A minibinder for a Chloroflexota phage tail protein

The binder covers a patch of beta strands and neighbouring loops on a phage tail protein from Chloroflexota. The strands offer small and aliphatic side chains mixed with polar ones, while the loops present exposed backbone and an arginine. Every structure and outcome here comes from computation, and none has been measured.

Target sequence: MARESDFLLGFAFTLETQGSLTGVFQEISGLGSENELVEQKIIQNGKEVIQKVPGRLKFTDVTLKAGITKNMEIWTWRKMVEEGKIATARKNATITALDRSGTPAAQWSFVNMWPSKVSGPQFQADANSFVMEEVTLTFENYKREL

Starting binder: SSDIESVVRLAENFYPEVEVEIIKEKKYKDYIIATLSFKHKDPKINKISRKGKIGGILKFKFPNRKLTNKDFIKSFREVMDVLIEWLNQ

Computed backbone of the complex, before any changes:
Amino acid sequence: MARESDFLLGFAFTLETQGSLTGVFQEISGLGSENELVEQKIIQNGKEVIQKVPGRLKFTDVTLKAGITKNMEIWTWRKMVEEGKIATARKNATITALDRSGTPAAQWSFVNMWPSKVSGPQFQADANSFVMEEVTLTFENYKREL
Amino acid sequence: SSDIESVVRLAENFYPEVEVEIIKEKKYKDYIIATLSFKHKDPKINKISRKGKIGGILKFKFPNRKLTNKDFIKSFREVMDVLIEWLNQ
């Protein structure tokens, strides 16, 4: 039985960029890494064999969903990217998983993160705050801290 | 403030049976005192006193600055400690 919603039940995810809280979300997905495989032929025990070695490291984008933050920070951040200001849009970031008691259960740090996609049911600059459906974040590296 | 509102909304998301309202914010140089009202949808629970006090109106201290993640977690935990204690009575 696949219970993706059960995995996310009871946690919230804070996003911190440049030392301040940028958003709070209820769901996270896509966190992972993999290496490209590089095949090479070697001689082993007098026979030619195919050896697989790790090639370039790749990280999948992270998606945060069901945002509850009432500020404009994520939309402003996405606007920088839309205007081509990537160098200023790249930010080191931290995502922290919190349980309902406020106890951190997991934490990840990210290098040079920026939002590649932002979507929501309402995209208004001044409608009492934005309700964000999801943000997809790309980055160059990450590390599990907790 | 926006950050205090985030603490309140997150509390409601974890406990949708509870409504949390910011009644008042009083700003000082280094901190903000926020008066929060806790109200449960079940009227019987709203009558439960907490440490000899009747009602769910309590004051919480927040930094008077844009919250860091550490600030947010600490502030959220303080609110949730009170809420969880109240609900477990």

The binder meets this surface with helix 1, helix 3 and the loop before helix 3. Each variant is made from, and compared with, the incumbent, meaning the best design so far.

Problem 1. What does S2E+K66N do, adding an acid to helix 1 and removing a positive charge from the loop?

Solution. It is predicted to be very harmful, and the starting design stays. Binder Lys66 lies against target Ser20, hydrogen-bonds to the Leu21 backbone and forms a salt bridge with Glu73, whereas binder Ser2 only grazes the surface. Losing the lysine is the likelier cause, but the variant cannot be placed reliably, so its contacts are unknown.

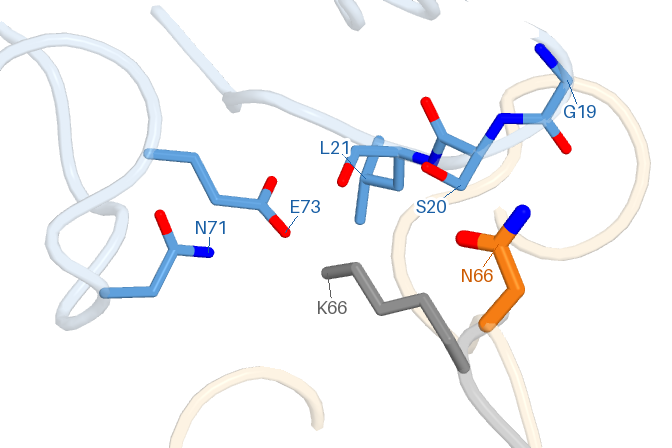
K66N is overlaid on the earlier pose near target Ser20, Leu21 and Glu73, with the old side chain gray, the new one orange and target residues blue. Here and below, any dashes link polar atoms that lie close in one sampled model; the text counts only contacts that most of the models share.

Problem 2. How does F76Y+R77Q, in helix 3, fare?

Solution. The pair is expected to enhance affinity and is carried forward. Both old side chains rest on target Gly102. Their replacements keep that contact and add hydrogen bonds to the target backbone, Tyr76 at Arg100 and Gln77 at Gly102. Exposed loop backbone plausibly welcomes such polar groups, though the credit cannot be divided.

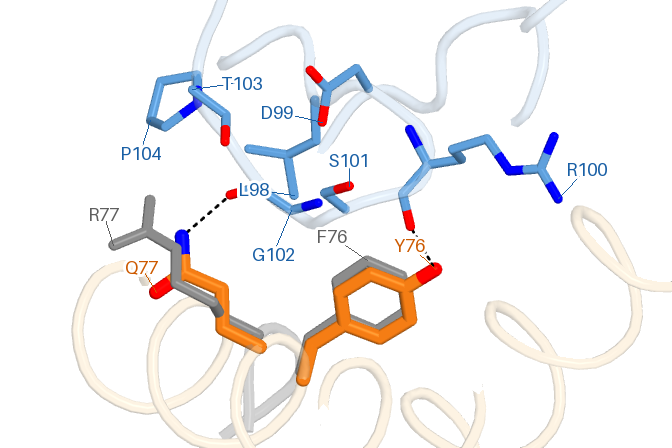
F76Y+R77Q is shown beside target Arg100, Ser101 and Gly102.

Problem 3. What follows from N13Y+I84E, with a ring in helix 1 and an acid in helix 3?

Solution. This variant is predicted to be helpful and becomes the incumbent. Tyr13 keeps the asparagine's contacts with target Gln26 and Ile68, reaches Ala12 and hydrogen-bonds to the Phe11 backbone. Glu84 forms a salt bridge with target Arg100, where isoleucine had no lasting contact. Broader packing, charge pairing or both could account for the gain.

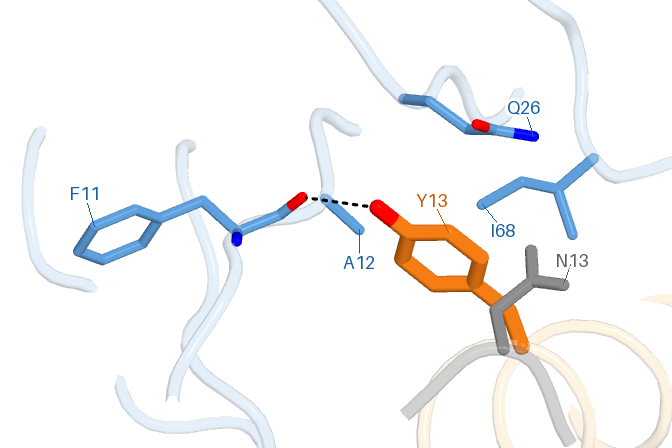
N13Y is shown with target Phe11, Ala12, Gln26 and Ile68.

Problem 4. Y13F+K51S removes a hydroxyl from helix 1 and a charge from helix 2. What happens?

Solution. The changes are predicted to be harmless, but the incumbent stays. Phe13 loses the hydrogen bond while still covering target Ala12, Gln26 and Ile68, and binder position 51 has no steady contact in either form. The hydroxyl therefore seems dispensable.

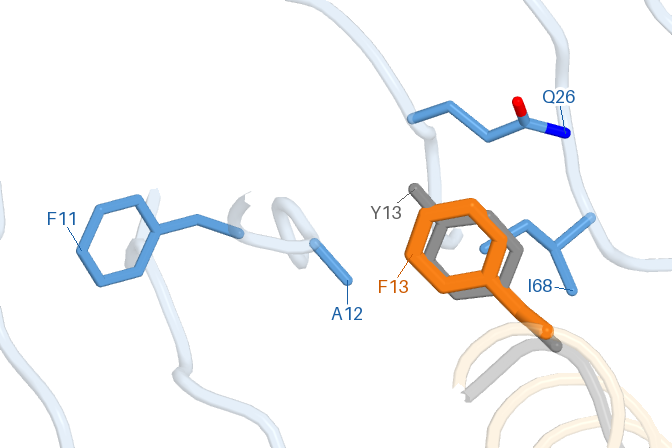
Y13F appears against target Phe11, Ala12, Gln26 and Ile68.

Problem 5. What about Y13F+F14D, at adjacent helix 1 positions?

Solution. Affinity is expected to fall sharply, and the variant is dropped. Binder Phe14 nestles among target Gly10, Phe11, Ala12, Asp99 and Arg100, but aspartate holds only Arg100. Binder Tyr76 also loses its hydrogen bond. Since Y13F is tolerated in variant 4, F14D is the probable cause, perhaps because a short acid fills this site poorly and is costly to bury.

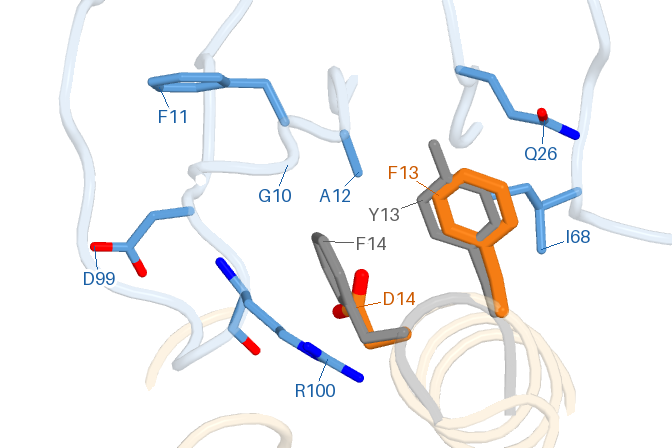
Y13F+F14D is drawn with target Phe11, Ala12, Gln26 and Arg100.

Problem 6. How does Y13N+N69H compare, restoring asparagine in helix 1 and placing histidine in helix 3?

Solution. It is predicted to be strongly harmful and is not kept. Asn13 hydrogen-bonds to target Gln26 but gives up Phe11 and Ala12. His69 retains the hydrogen bonds to target Thr14 and Thr96, while a backbone bond shifts from Glu16 to Gly19. The smaller residue in helix 1 or this shift in seating could be responsible.

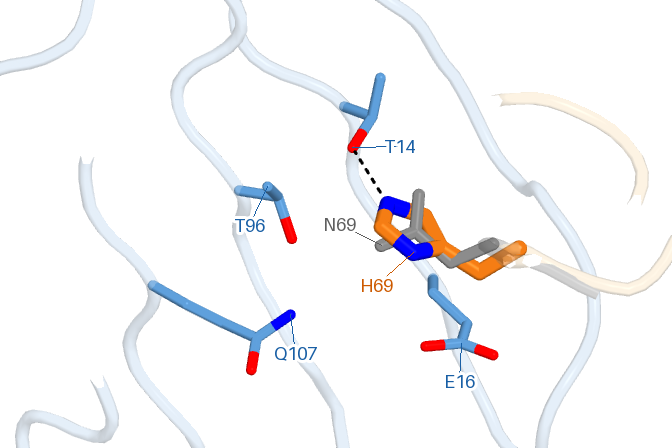
N69H is shown by target Thr14, Glu16 and Thr96.

Problem 7. K66I+Y76L puts aliphatic side chains in the loop and helix 3. What is the effect?

Solution. The pair is expected to reduce affinity greatly, so the incumbent stands. Ile66 forfeits the salt bridge to target Glu73 and the hydrogen bond to Leu21. Leu76 loses the bond to target Arg100 and only brushes Leu98 and Gly102. Neither side chain can hydrogen-bond, and both losses may contribute.

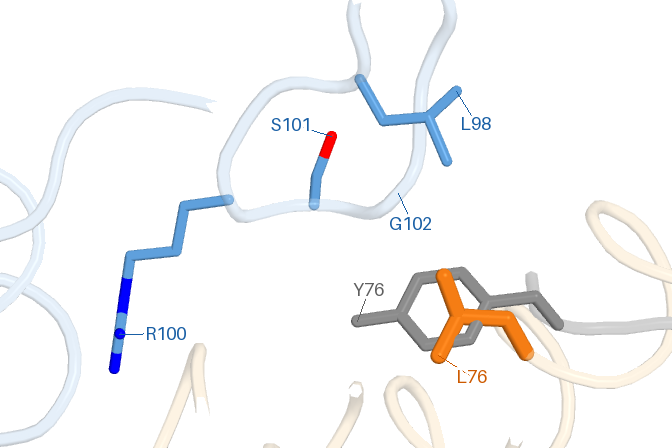
Y76L is drawn near target Leu98, Arg100 and Gly102.

Problem 8. What does S6Y+F14M, within helix 1, do?

Solution. Predicted affinity is about the same, and neither change is adopted. Met14 preserves most of the phenylalanine's contacts. Tyr6 extends beyond the serine's partner, target Thr69, to Leu21, Gly23 and Val24 and adds hydrogen bonds, but binder Tyr13 loses hold of target Phe11 and Ala12. Methionine may be an adequate substitute, or gains and losses may cancel.

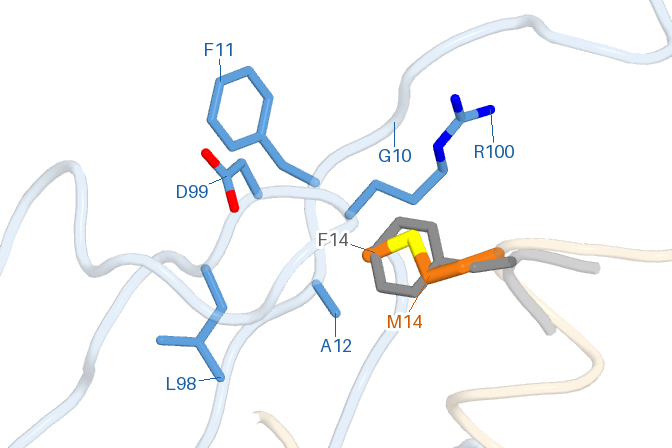
F14M appears among target Gly10, Phe11, Ala12 and Arg100.

Problem 9. How does Y13M+F14Y, in the same helix, fare?

Solution. It is predicted to be harmless, without displacing the incumbent. Of their former partners, Met13 keeps only target Gln26 and Tyr14 only target Arg100. New packing elsewhere, including binder Leu10 on target Ala12 and binder Phe72 on target Leu98, may compensate, since the local contacts alone would suggest a loss.

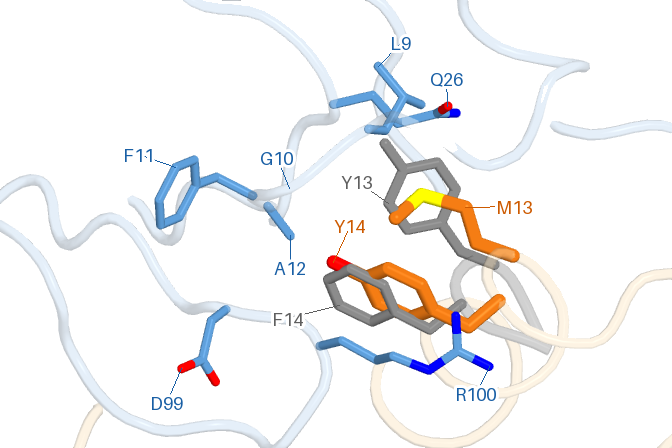
Y13M+F14Y is shown with target Phe11, Ala12, Gln26 and Arg100.

Problem 10. F14R+E84D adds a positive charge to helix 1 and shortens an acid in helix 3. What results?

Solution. The variant is expected to reduce affinity and is set aside. Arg14 trades most of the ring's packing for hydrogen bonds to the target backbone at Gly10, Leu98 and Asp99, and binder Tyr13 slips off target Phe11 and Ala12. Asp84 loses the salt bridge to target Arg100, presumably for lack of reach. Either change could carry the cost.

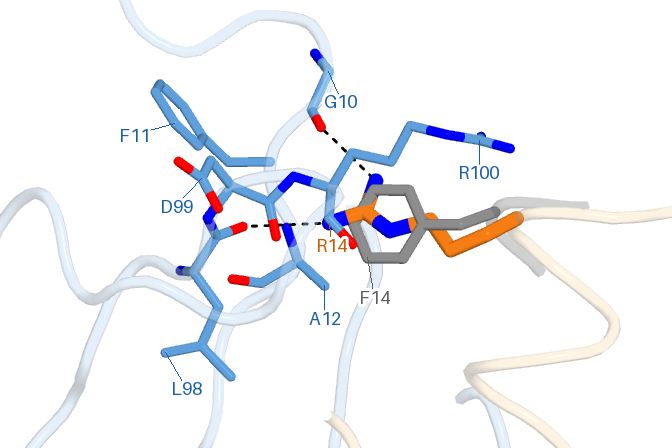
F14R is drawn beside target Gly10, Leu98, Asp99 and Arg100.

Problem 11. What comes of L67F+M80R, with a ring in the loop and a positive charge in helix 3?

Solution. Together they are predicted to be helpful, giving a new incumbent. Phe67 makes the same backbone-to-backbone hydrogen bond with target Leu21 as leucine does. Met80 hardly reaches the target, whereas Arg80 lies against its Ser101, though close to the like charge of its Arg100. These contacts do not clearly explain the gain.

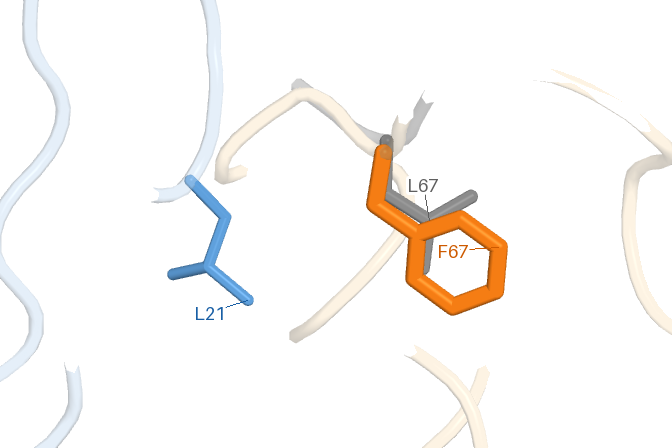
L67F is shown next to target Leu21.

Problem 12. What does N69L+Q77R, in helix 3, do?

Solution. Little change in affinity is expected, and the incumbent remains. Leu69 replaces the hydrogen bonds to target Thr14 and Thr96 with packing, which threonine's methyl group plausibly allows, and keeps the backbone bond to Glu16. Arg77 still bonds to target Gly102 and adds Ser101 and Thr103, with no evident net benefit.

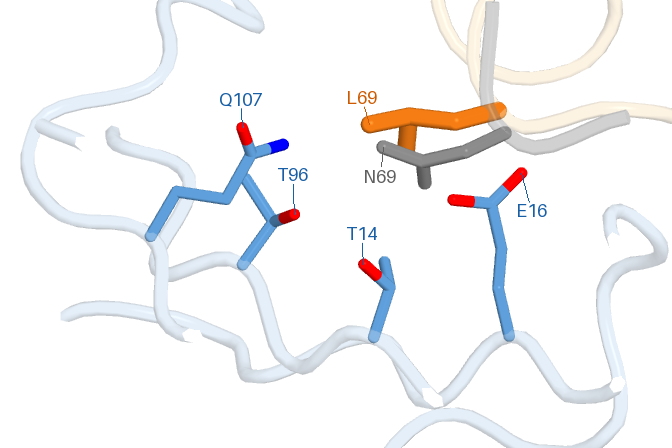
N69L appears with target Thr14, Glu16 and Thr96.

Problem 13. E5Y+Y76E exchanges a glutamate and a tyrosine between helices 1 and 3. How does it compare?

Solution. The exchange is predicted to be very harmful and is discarded. Tyr5 gains packing on target Lys70, but Glu76 loses the tyrosine's hold on target Arg100 and Gly102. Binder Phe14 also leaves target Phe11 and Ala12, suggesting that the ring in helix 3 helps seat helix 1.

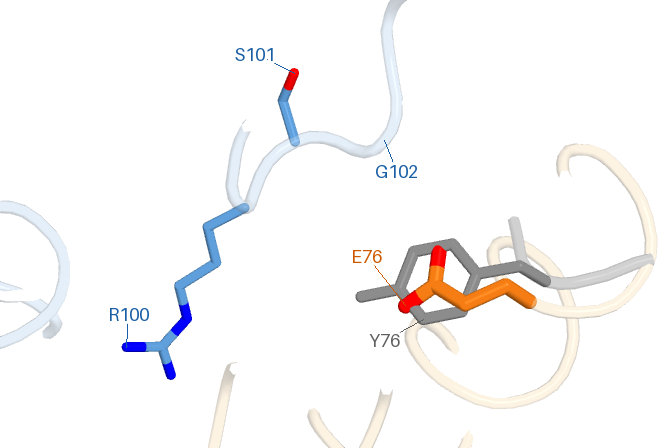
Y76E is drawn by target Arg100, Ser101 and Gly102.

Problem 14. What happens with Y76S+E84D, which shortens two helix 3 side chains?

Solution. It is expected to reduce affinity, and the incumbent holds. Neither new residue contacts the target steadily, so both the backbone hydrogen bond and the salt bridge at target Arg100 disappear. A hydroxyl and a carboxylate apparently need side chains long enough to deliver them.

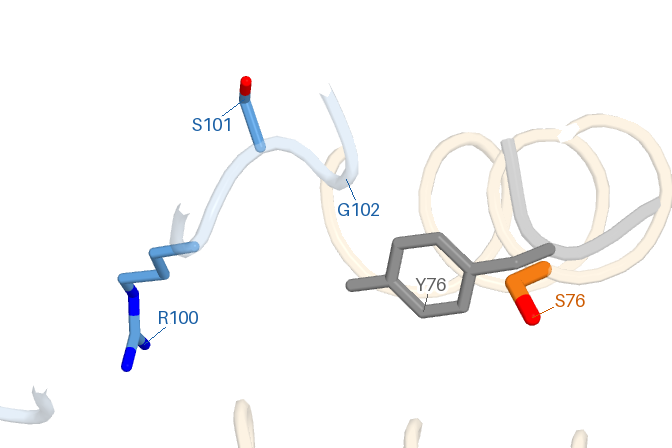
Y76S is shown facing target Arg100, Ser101 and Gly102.

Problem 15. How does F14L+F67L fare, with leucines in helix 1 and the loop?

Solution. A large drop in affinity is predicted, so both phenylalanines stay. Leu14 retains target Arg100 but loses Phe11, Ala12 and Asp99, while Leu67 keeps its backbone bond to target Leu21. Branched leucine may fit binder position 14 poorly. However, Tyr14 sheds the same contacts in a tolerated variant, and F67L reverses half of a helpful pair, so the cause is uncertain.

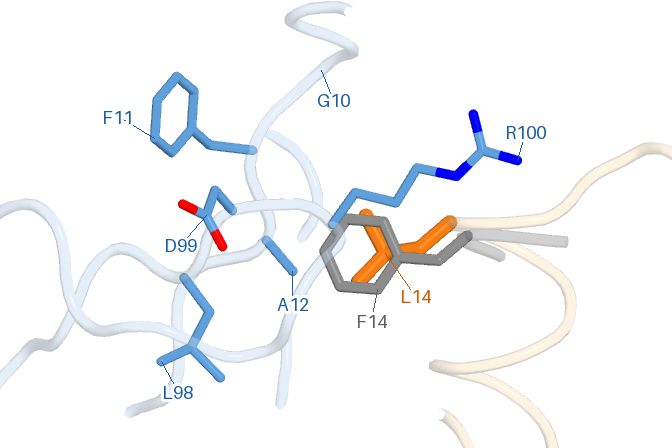
F14L appears among target Phe11, Ala12, Asp99 and Arg100.

Problem 16. R9S+Q77R removes an arginine from helix 1 and adds one to helix 3. What follows?

Solution. The pair is predicted to be harmless, and the incumbent is unchanged. Ser9 keeps contact with target Ile68 but not Thr69. Arg77, like glutamine, rests on target Gly102 and bonds to its backbone, which may explain the tolerance.

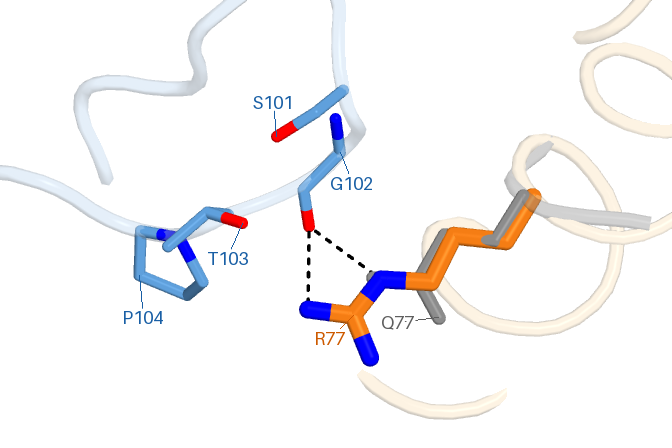
Q77R is drawn with target Ser101, Gly102 and Thr103.

The best design overall is variant 11, which carries N13Y+L67F+F76Y+R77Q+M80R+I84E. It is predicted to bind far better than the start, with a confidently modelled interface.

Final sequence: SSDIESVVRLAEYFYPEVEVEIIKEKKYKDYIIATLSFKHKDPKINKISRKGKIGGILKFKFPNRKFTNKDFIKSYQEVRDVLEEWLNQ

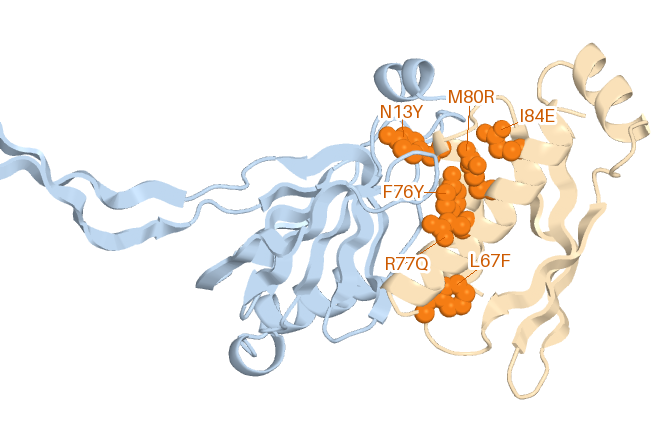
The whole final complex is shown with the target pale blue, the binder pale orange and side chains that differ from the start as orange spheres.

The predictions favor a binder that surrounds the target's loop from Arg100 to Gly102, although paired changes leave each residue's role an inference. In binder helix 3, they favor tyrosine at 76 to reach the loop backbone and glutamate at 84 to pair with target Arg100, with either glutamine or arginine at 77. In helix 1, they favor large, mostly nonpolar residues at 13 and 14, over target Ala12 and its neighbours. Tyrosine or phenylalanine serves at 13 and phenylalanine at 14, while methionine at either position and tyrosine at 14 are tolerated in particular pairings.

Around target Leu21, the preferred design keeps binder Lys66 for its salt bridge and hydrogen bond, and binder Phe72, which is never varied, for packing. Binder Phe67 and Arg80 are favored together, and position 69 accepts asparagine or leucine. The predictions disfavor variants that remove the binder's Lys66, put leucine, glutamate or serine at 76, shorten Glu84, place a charge at 14, or carry Y13N+N69H or F14L+F67L.